# Fitting a minibinder to a Bacillaceae peptidase

The surface that this binder covers, on a peptidase from Bacillaceae, is built around a β-sheet. Leucine, phenylalanine and tyrosine side chains form a hydrophobic patch bordered by charged residues, and one strand offers its backbone for hydrogen bonding near a group of histidines.

Target sequence: MKLKSKLGGMLLSFVLVFTIFQSTASAYNKTGWRFAGTSFISYKWGASLKDGVIKTGWTNAASAWRTSTKDNVRFFYDSKSVNYLTRFTDADSSYYGKMLTTTNSNKMVTKFEGFENDNAVKVSSVAKSTGVHELGHSLGLDHVSGTSIMNSSRDRTKITTPQTDDLNGIKSIYGFKF

Starting binder, 74 residues: SIVKELLKLIKESKDDETKRELVDQIGKVIAEDPSLEDDLDDEELSLLFEYAFKYASDIDKFFKNFKKKFVISE

The predicted pose of the binder on its target:
Amino acid sequence: MKLKSKLGGMLLSFVLVFTIFQSTASAYNKTGWRFAGTSFISYKWGASLKDGVIKTGWTNAASAWRTSTKDNVRFFYDSKSVNYLTRFTDADSSYYGKMLTTTNSNKMVTKFEGFENDNAVKVSSVAKSTGVHELGHSLGLDHVSGTSIMNSSRDRTKITTPQTDDLNGIKSIYGFKF
Amino acid sequence: SIVKELLKLIKESKDDETKRELVDQIGKVIAEDPSLEDDLDDEELSLLFEYAFKYASDIDKFFKNFKKKFVISE
Repeated sequence: MKLKSKLGGMLLSFVLVFTIFQSTASAYNKTGWRFAGTSFISYKWGASLKDGVIKTGWTNAASAWRTSTKDNVRFFYDSKSVNYLTRFTDADSSYYGKMLTTTNSNKMVTKFEGFENDNAVKVSSVAKSTGVHELGHSLGLDHVSGTSIMNSSRDRTKITTPQTDDLNGIKSIYGFKF
Repeated sequence: SIVKELLKLIKESKDDETKRELVDQIGKVIAEDPSLEDDLDDEELSLLFEYAFKYASDIDKFFKNFKKKFVISE
């Protein structure tokens, strides 16, 4: 009687530890660069970007990174910034966005240039999702599979903000505890 | 500057094939003299890159010509 109950208790404890241990696997990938600091990352608008879905999408994307990181990552508008967020046109609608990331010899970002394809990006949810994804590249995140803003095959109308895996990536790169 | 003049011609052109030829010509000119990159301000560079994404015959070759080193992510 006592041996069976002790063995059952040990088996349950082992399964609990095993399942907890497996539930924290991380998928994120790193590009190898980062910003030196994330509290005040400036940007301005590119020359061809007009008011509309894409400009609103970039604005909402900056807000999403700020909110999701509890203010540890703040993109903010400054007309004097060397960084810009804008649009382009590509008939291949499978290309939603591009990020050009320039780094110094220490792999710190010195300039970023974000582009959303106005042939592919027609609605605000897609514009926000694309913007969060491209800003994720500037922060040092690379593509993954699964539930992530960095999944290039995601449903852009449903995943529009950083996900748990994306935030784990940011914490790993920058040492944040949020 | 020759790069500014070519960029102006791209803006004025109505023909996609002409725009492609002019974008490719800017790439060649900068490859021959990388200091010409400095003739463009941030707004002019932004516009040039938009044209390059749409019209450049070889996007990777076009961007490789610049003194500034960057990585293109998608």

In the starting design, helix 4 lays Phe49 and Phe53 on the patch around target Leu100 and Phe115, while the binder's C-terminal strand pairs with target Met99 and Thr101. Every structure and every effect on binding described here is computed rather than measured. Each variant is made from the best design so far, called the template, and compared with it.

## 1. Ile72Val and Glu74Ala

It seems from the prediction that Ile72Val and Glu74Ala, when placed together in the template, are highly unfavorable to binding. In the template, Ile72 rests on target Leu100, while Glu74 lies against target Tyr95 and forms a salt bridge with target Lys98.

The variant cannot be placed reliably on the target. Lost hydrophobic bulk or lost charge could be responsible, but the two effects cannot be separated. Neither replacement is kept.

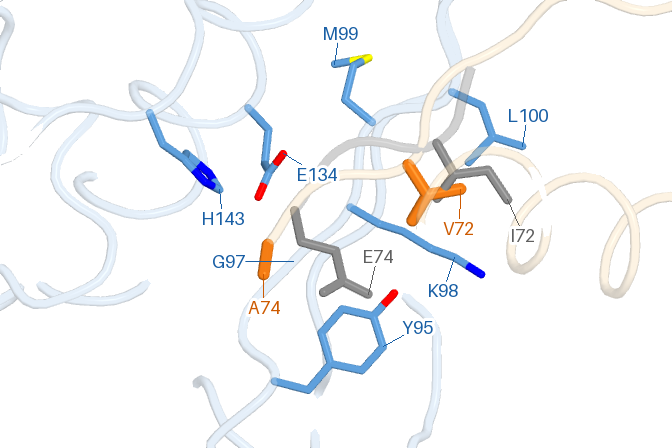
Ile72Val and Glu74Ala near target Tyr95, Lys98 and Leu100, with old side chains in gray, new ones in orange and target residues in blue. Only one of the repeated predictions is pictured each time, with dashes for its possible hydrogen bonds; only those that persist from model to model count as bonds in the text.

## 2. Ile59Glu

With Ile59Glu, predicted binding goes up. Ile59, in binder helix 5, has no lasting contact with the target, whereas glutamate forms a salt bridge with target Lys98. The gain probably comes from giving an unused position a charge complementary to its neighbor across the interface. This variant becomes the template.

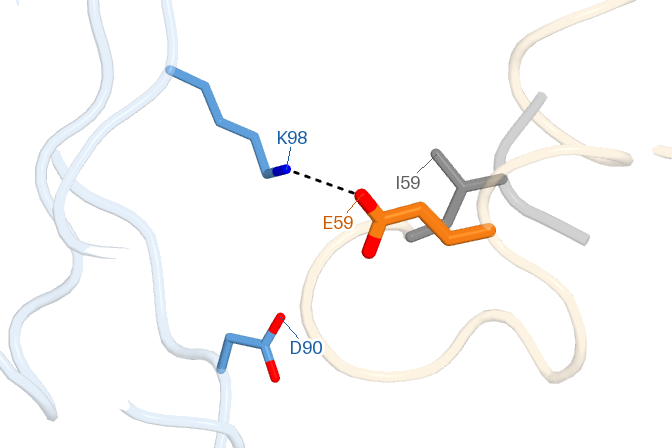
Ile59Glu with target Asp90 and Lys98.

## 3. Lys69Leu

Relative to the template, Lys69Leu is predicted to strongly disfavor complex formation. Lys69, at the start of the binder strand, only grazes target Thr101, Thr102 and Thr103, and the leucine variant has no dependable bound arrangement. Leucine may suit these polar surroundings poorly, although such light contacts do not explain so large a loss. Lys69 stays.

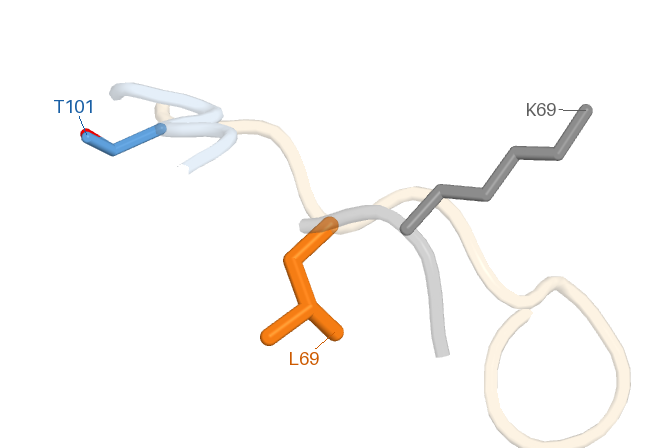
Lys69Leu, overlaid on the earlier design's pose, beside target Thr101.

## 4. Glu74Asp

Placed in the template, Glu74Asp appears inconsequential for modelled binding. At the binder's C terminus, aspartate preserves the packing against target Tyr95, the salt bridge with target Lys98 and a backbone hydrogen bond with target His133. The shorter acid apparently does the same job, and the template retains Glu74.

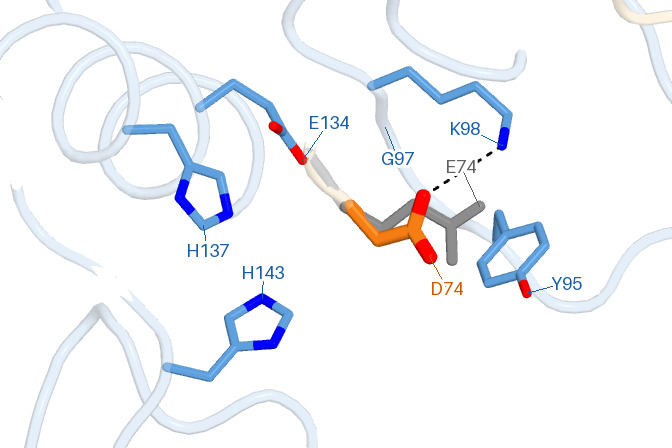
Glu74Asp among target Tyr95, Lys98, Glu134 and His137.

## 5. Asp42Glu

With Asp42Glu, computed binding stays put. Asp42, in binder helix 4, forms a salt bridge with target Lys111; the longer glutamate leans on target Val82 instead, and binder Lys68 comes close to the like charge of target Lys111. The salt bridge thus seems dispensable, or else the new packing offsets its loss. The replacement is not carried forward.

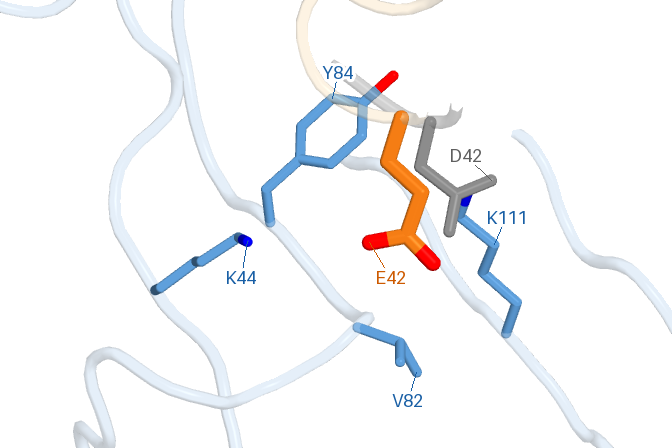
Asp42Glu with target Lys44, Val82, Tyr84 and Lys111.

## 6. Phe70Thr and Ile72Asn

Compared with the template, Phe70Thr and Ile72Asn together are predicted to favor complex formation. Both original side chains lie against target Leu100, and Phe70 also touches target Thr102. In the variant, Thr70 meets target Trp33 and pairs its backbone with target Thr101, roles previously held by binder Val71. Asn72 pairs with the backbone of target Met99 and rests against target His137.

In effect, the binder strand slides by one residue. Binder Lys68 gains a backbone hydrogen bond with target Thr103, and in helix 4 Asp42 gains a salt bridge with target Lys44. Longer strand pairing may outweigh the lost hydrophobic contacts, though neither replacement can be credited alone. Both enter the template.

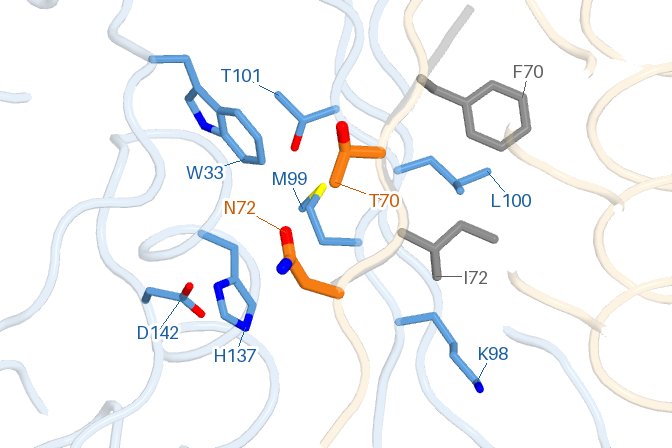
Phe70Thr and Ile72Asn with target Trp33, Met99, Leu100, Thr101 and His137.

## 7. Lys67Pro

In the model, Lys67Pro seems highly favorable to binding when introduced into the template. Lys67, in the loop before the binder strand, only brushes target Thr102, and proline makes no persistent contact, so direct interactions do not account for the gain.

Proline restricts backbone rotation and may hold the loop in a shape suited to strand pairing. Binder Lys69 also no longer sits near target Lys111, which may relieve repulsion. Pro67 is carried forward.

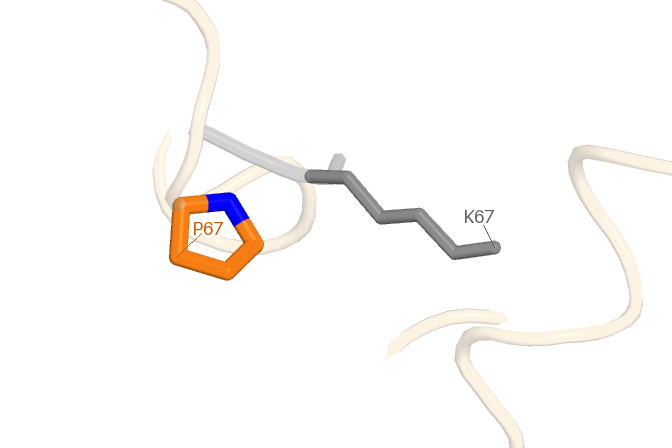
Lys67Pro, with the old binder overlaid on the new pose and no target residue near enough to draw.

## 8. Phe49Tyr

What happens to predicted binding with Phe49Tyr is that it goes down. Either ring on binder helix 4 contacts target Leu100, Glu113 and Phe115, but the variant loses packing between binder Glu50 and target Phe115, and between binder Ser73 and target Lys98. The added hydroxyl may be hard to accommodate on this largely nonpolar patch. The template keeps Phe49.

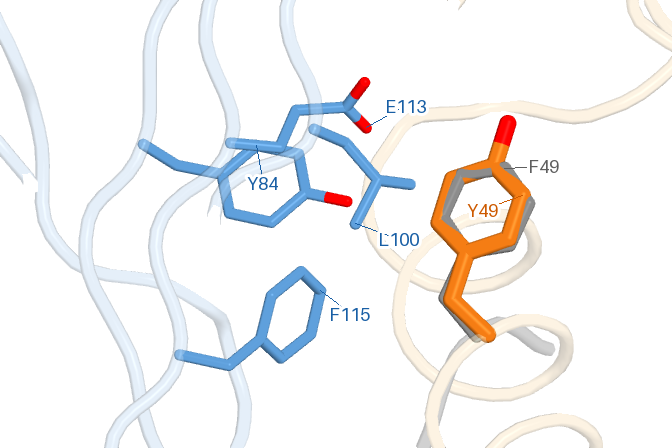
Phe49Tyr with target Tyr84, Leu100, Glu113 and Phe115.

## 9. Glu74Asp in the shifted strand

Relative to the current template, Glu74Asp is expected to leave complex formation essentially unaffected. Binder Glu74 now has different partners: it pairs with the backbone of target Tyr96 and Gly97 and forms salt bridges with target Arg154 and Arg156, despite lying near target Glu134. Aspartate keeps these interactions and the variant adds backbone hydrogen bonds, without evident benefit. Charge seems to matter more than length here, and Glu74 remains.

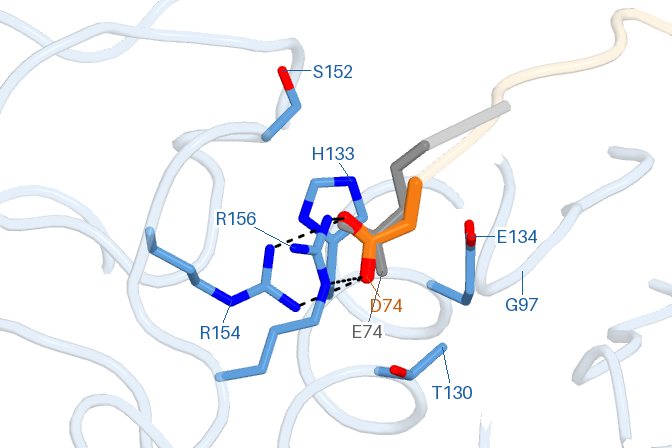
Glu74Asp with target Gly97, His133, Glu134, Arg154 and Arg156.

## 10. Glu50Ala and Lys54Ile

It seems that Glu50Ala and Lys54Ile, placed together in the template, are inconsequential for computed binding. On binder helix 4, Glu50 hydrogen-bonds to target Ser48, forms a salt bridge with target Arg87 and lies against target Phe88 and Phe115. Alanine retains only faint contact with the rings.

Meanwhile, binder Lys54 scarcely reaches target Thr89, whereas isoleucine settles against target Phe88, Thr89 and Asp90. New packing may balance the lost polar interactions, or both changes may matter little. Neither is kept.

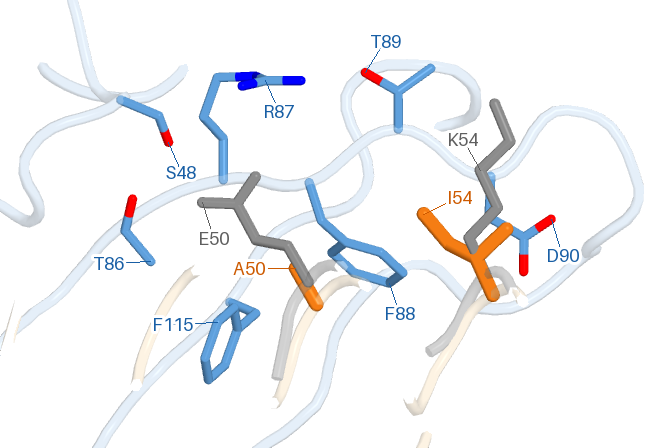
Glu50Ala and Lys54Ile with target Ser48, Arg87, Phe88, Thr89, Asp90 and Phe115.

## 11. Glu74Tyr

With Glu74Tyr, predicted binding falls sharply. The replacement removes the side-chain charge that pairs with target Arg154 and Arg156 and puts a bulky ring at the end of the binder strand. No trustworthy complex emerges, so the new contacts are unknown. Since aspartate is tolerated, a reasonable inference is that this site prefers a compact acid. The template is unchanged.

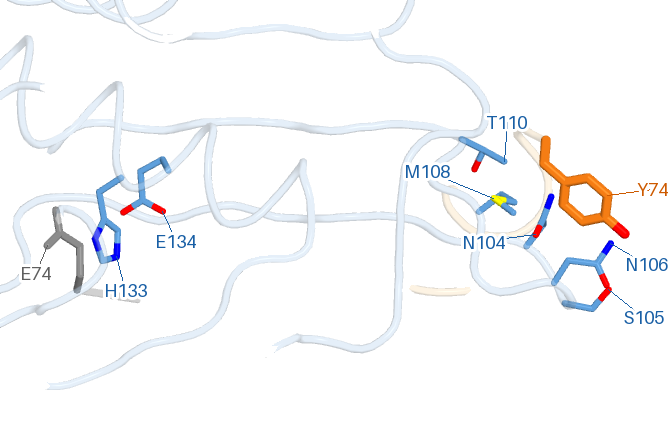
Glu74Tyr, overlaid on the earlier design's pose, with target residues including Asn104, Met108, His133 and Glu134.

## 12. Val71Leu

Relative to the template, Val71Leu seems to favor formation of the modelled complex. In the shifted binder strand, Val71 lies on target Leu100. Leucine keeps that contact and also reaches target Lys98, although binder Phe53 loses its own contact with target Leu100. The larger side chain probably fills the space above the target sheet more completely. Leu71 joins the template.

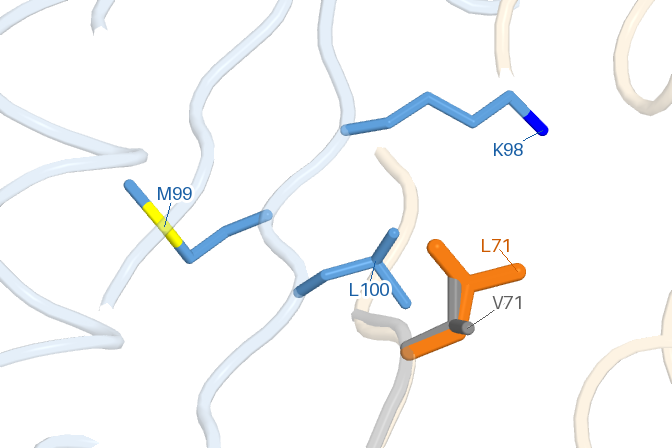
Val71Leu with target Lys98, Met99 and Leu100.

## 13. Glu50Asp

Introduced into the template, Glu50Asp appears to make little difference to predicted binding. Aspartate keeps the salt bridge with target Arg87 and the contact with target Phe88. It gives up target Ser48 and Phe115 but hydrogen-bonds to the backbone of target Thr89. These exchanges along binder helix 4 seem roughly to cancel, and Glu50 is retained.

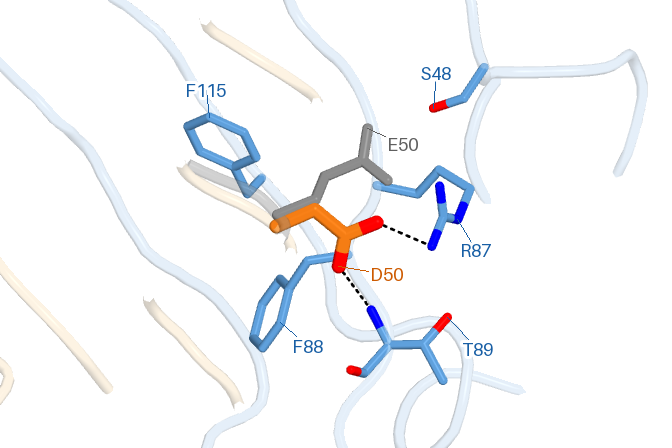
Glu50Asp with target Ser48, Arg87, Phe88, Thr89 and Phe115.

## 14. Lys69Asp

What happens to computed binding with Lys69Asp is that it drops steeply. In this template, Lys69 lies against target Thr102, hydrogen-bonds to it and forms a salt bridge with target Glu113. Aspartate keeps only the hydrogen bond, and binder helix 4 loses some packing against target Tyr84 and Phe115.

Reversing the charge near target Glu113 is a likely cause. Leucine also fares badly here, in a template without that salt bridge, so lysine may contribute more than this ion pair. Lys69 stays.

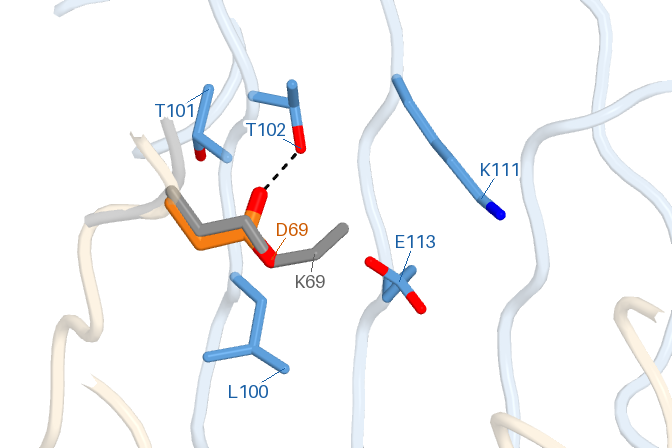
Lys69Asp with target Thr102, Lys111 and Glu113.

## 15. Glu43Asp

Compared with the template, Glu43Asp is predicted to leave complex formation about the same. Either acid on binder helix 4 touches Ala47 in a target loop, a contact that seems insensitive to side-chain length. The replacement is not adopted.

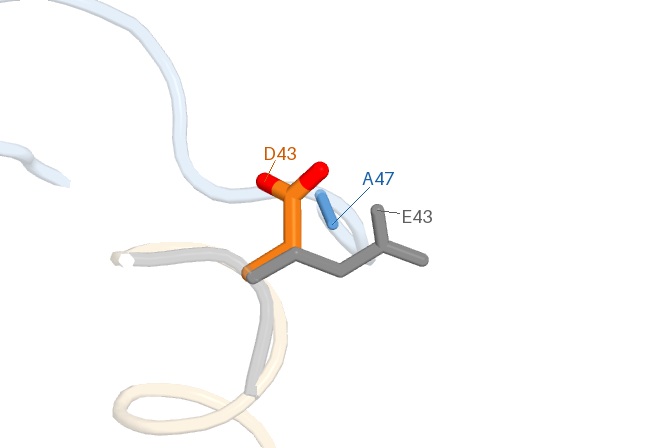
Glu43Asp beside target Ala47.

## The resulting design and what the target favors

The best design overall is variant 12, which carries Ile59Glu, Lys67Pro, Phe70Thr, Val71Leu and Ile72Asn. Its predicted binding is far better than that of the starting design, and its interface is modelled with confidence.

Final sequence: SIVKELLKLIKESKDDETKRELVDQIGKVIAEDPSLEDDLDDEELSLLFEYAFKYASDEDKFFKNFPKKTLNSE

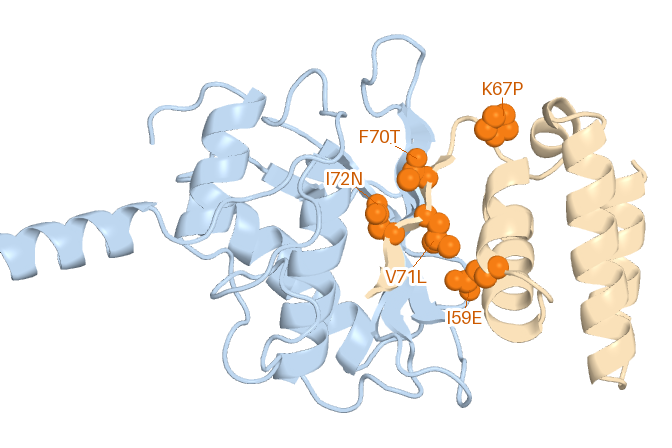
The whole final complex, with the target in pale blue, the binder in pale orange and side chains that differ from the start as orange spheres.

The predictions favor a binder that extends the target's sheet, with binder residues 68 to 74 running along target Thr103 to Tyr96. They prefer proline at binder position 67, just before this stretch, and threonine at 70 together with asparagine at 72. Lysine suits position 69, facing target Glu113; leucine suits 71, over target Lys98 and Leu100; and either acid suits 74, beside target Arg154 and Arg156.

On the binder helices, the favored design covers the hydrophobic patch with Phe49 and Phe53, supported by Phe63, although the last two are untested by replacement. Glutamate at binder position 59 complements target Lys98. Binder positions 42, 43 and 50 accept either acid, and 50 also accepts alanine when 54 is isoleucine.

The changes that the predictions advise against in the binder are tyrosine at 49, leucine or aspartate at 69, and loss of the acidic side chain at 74.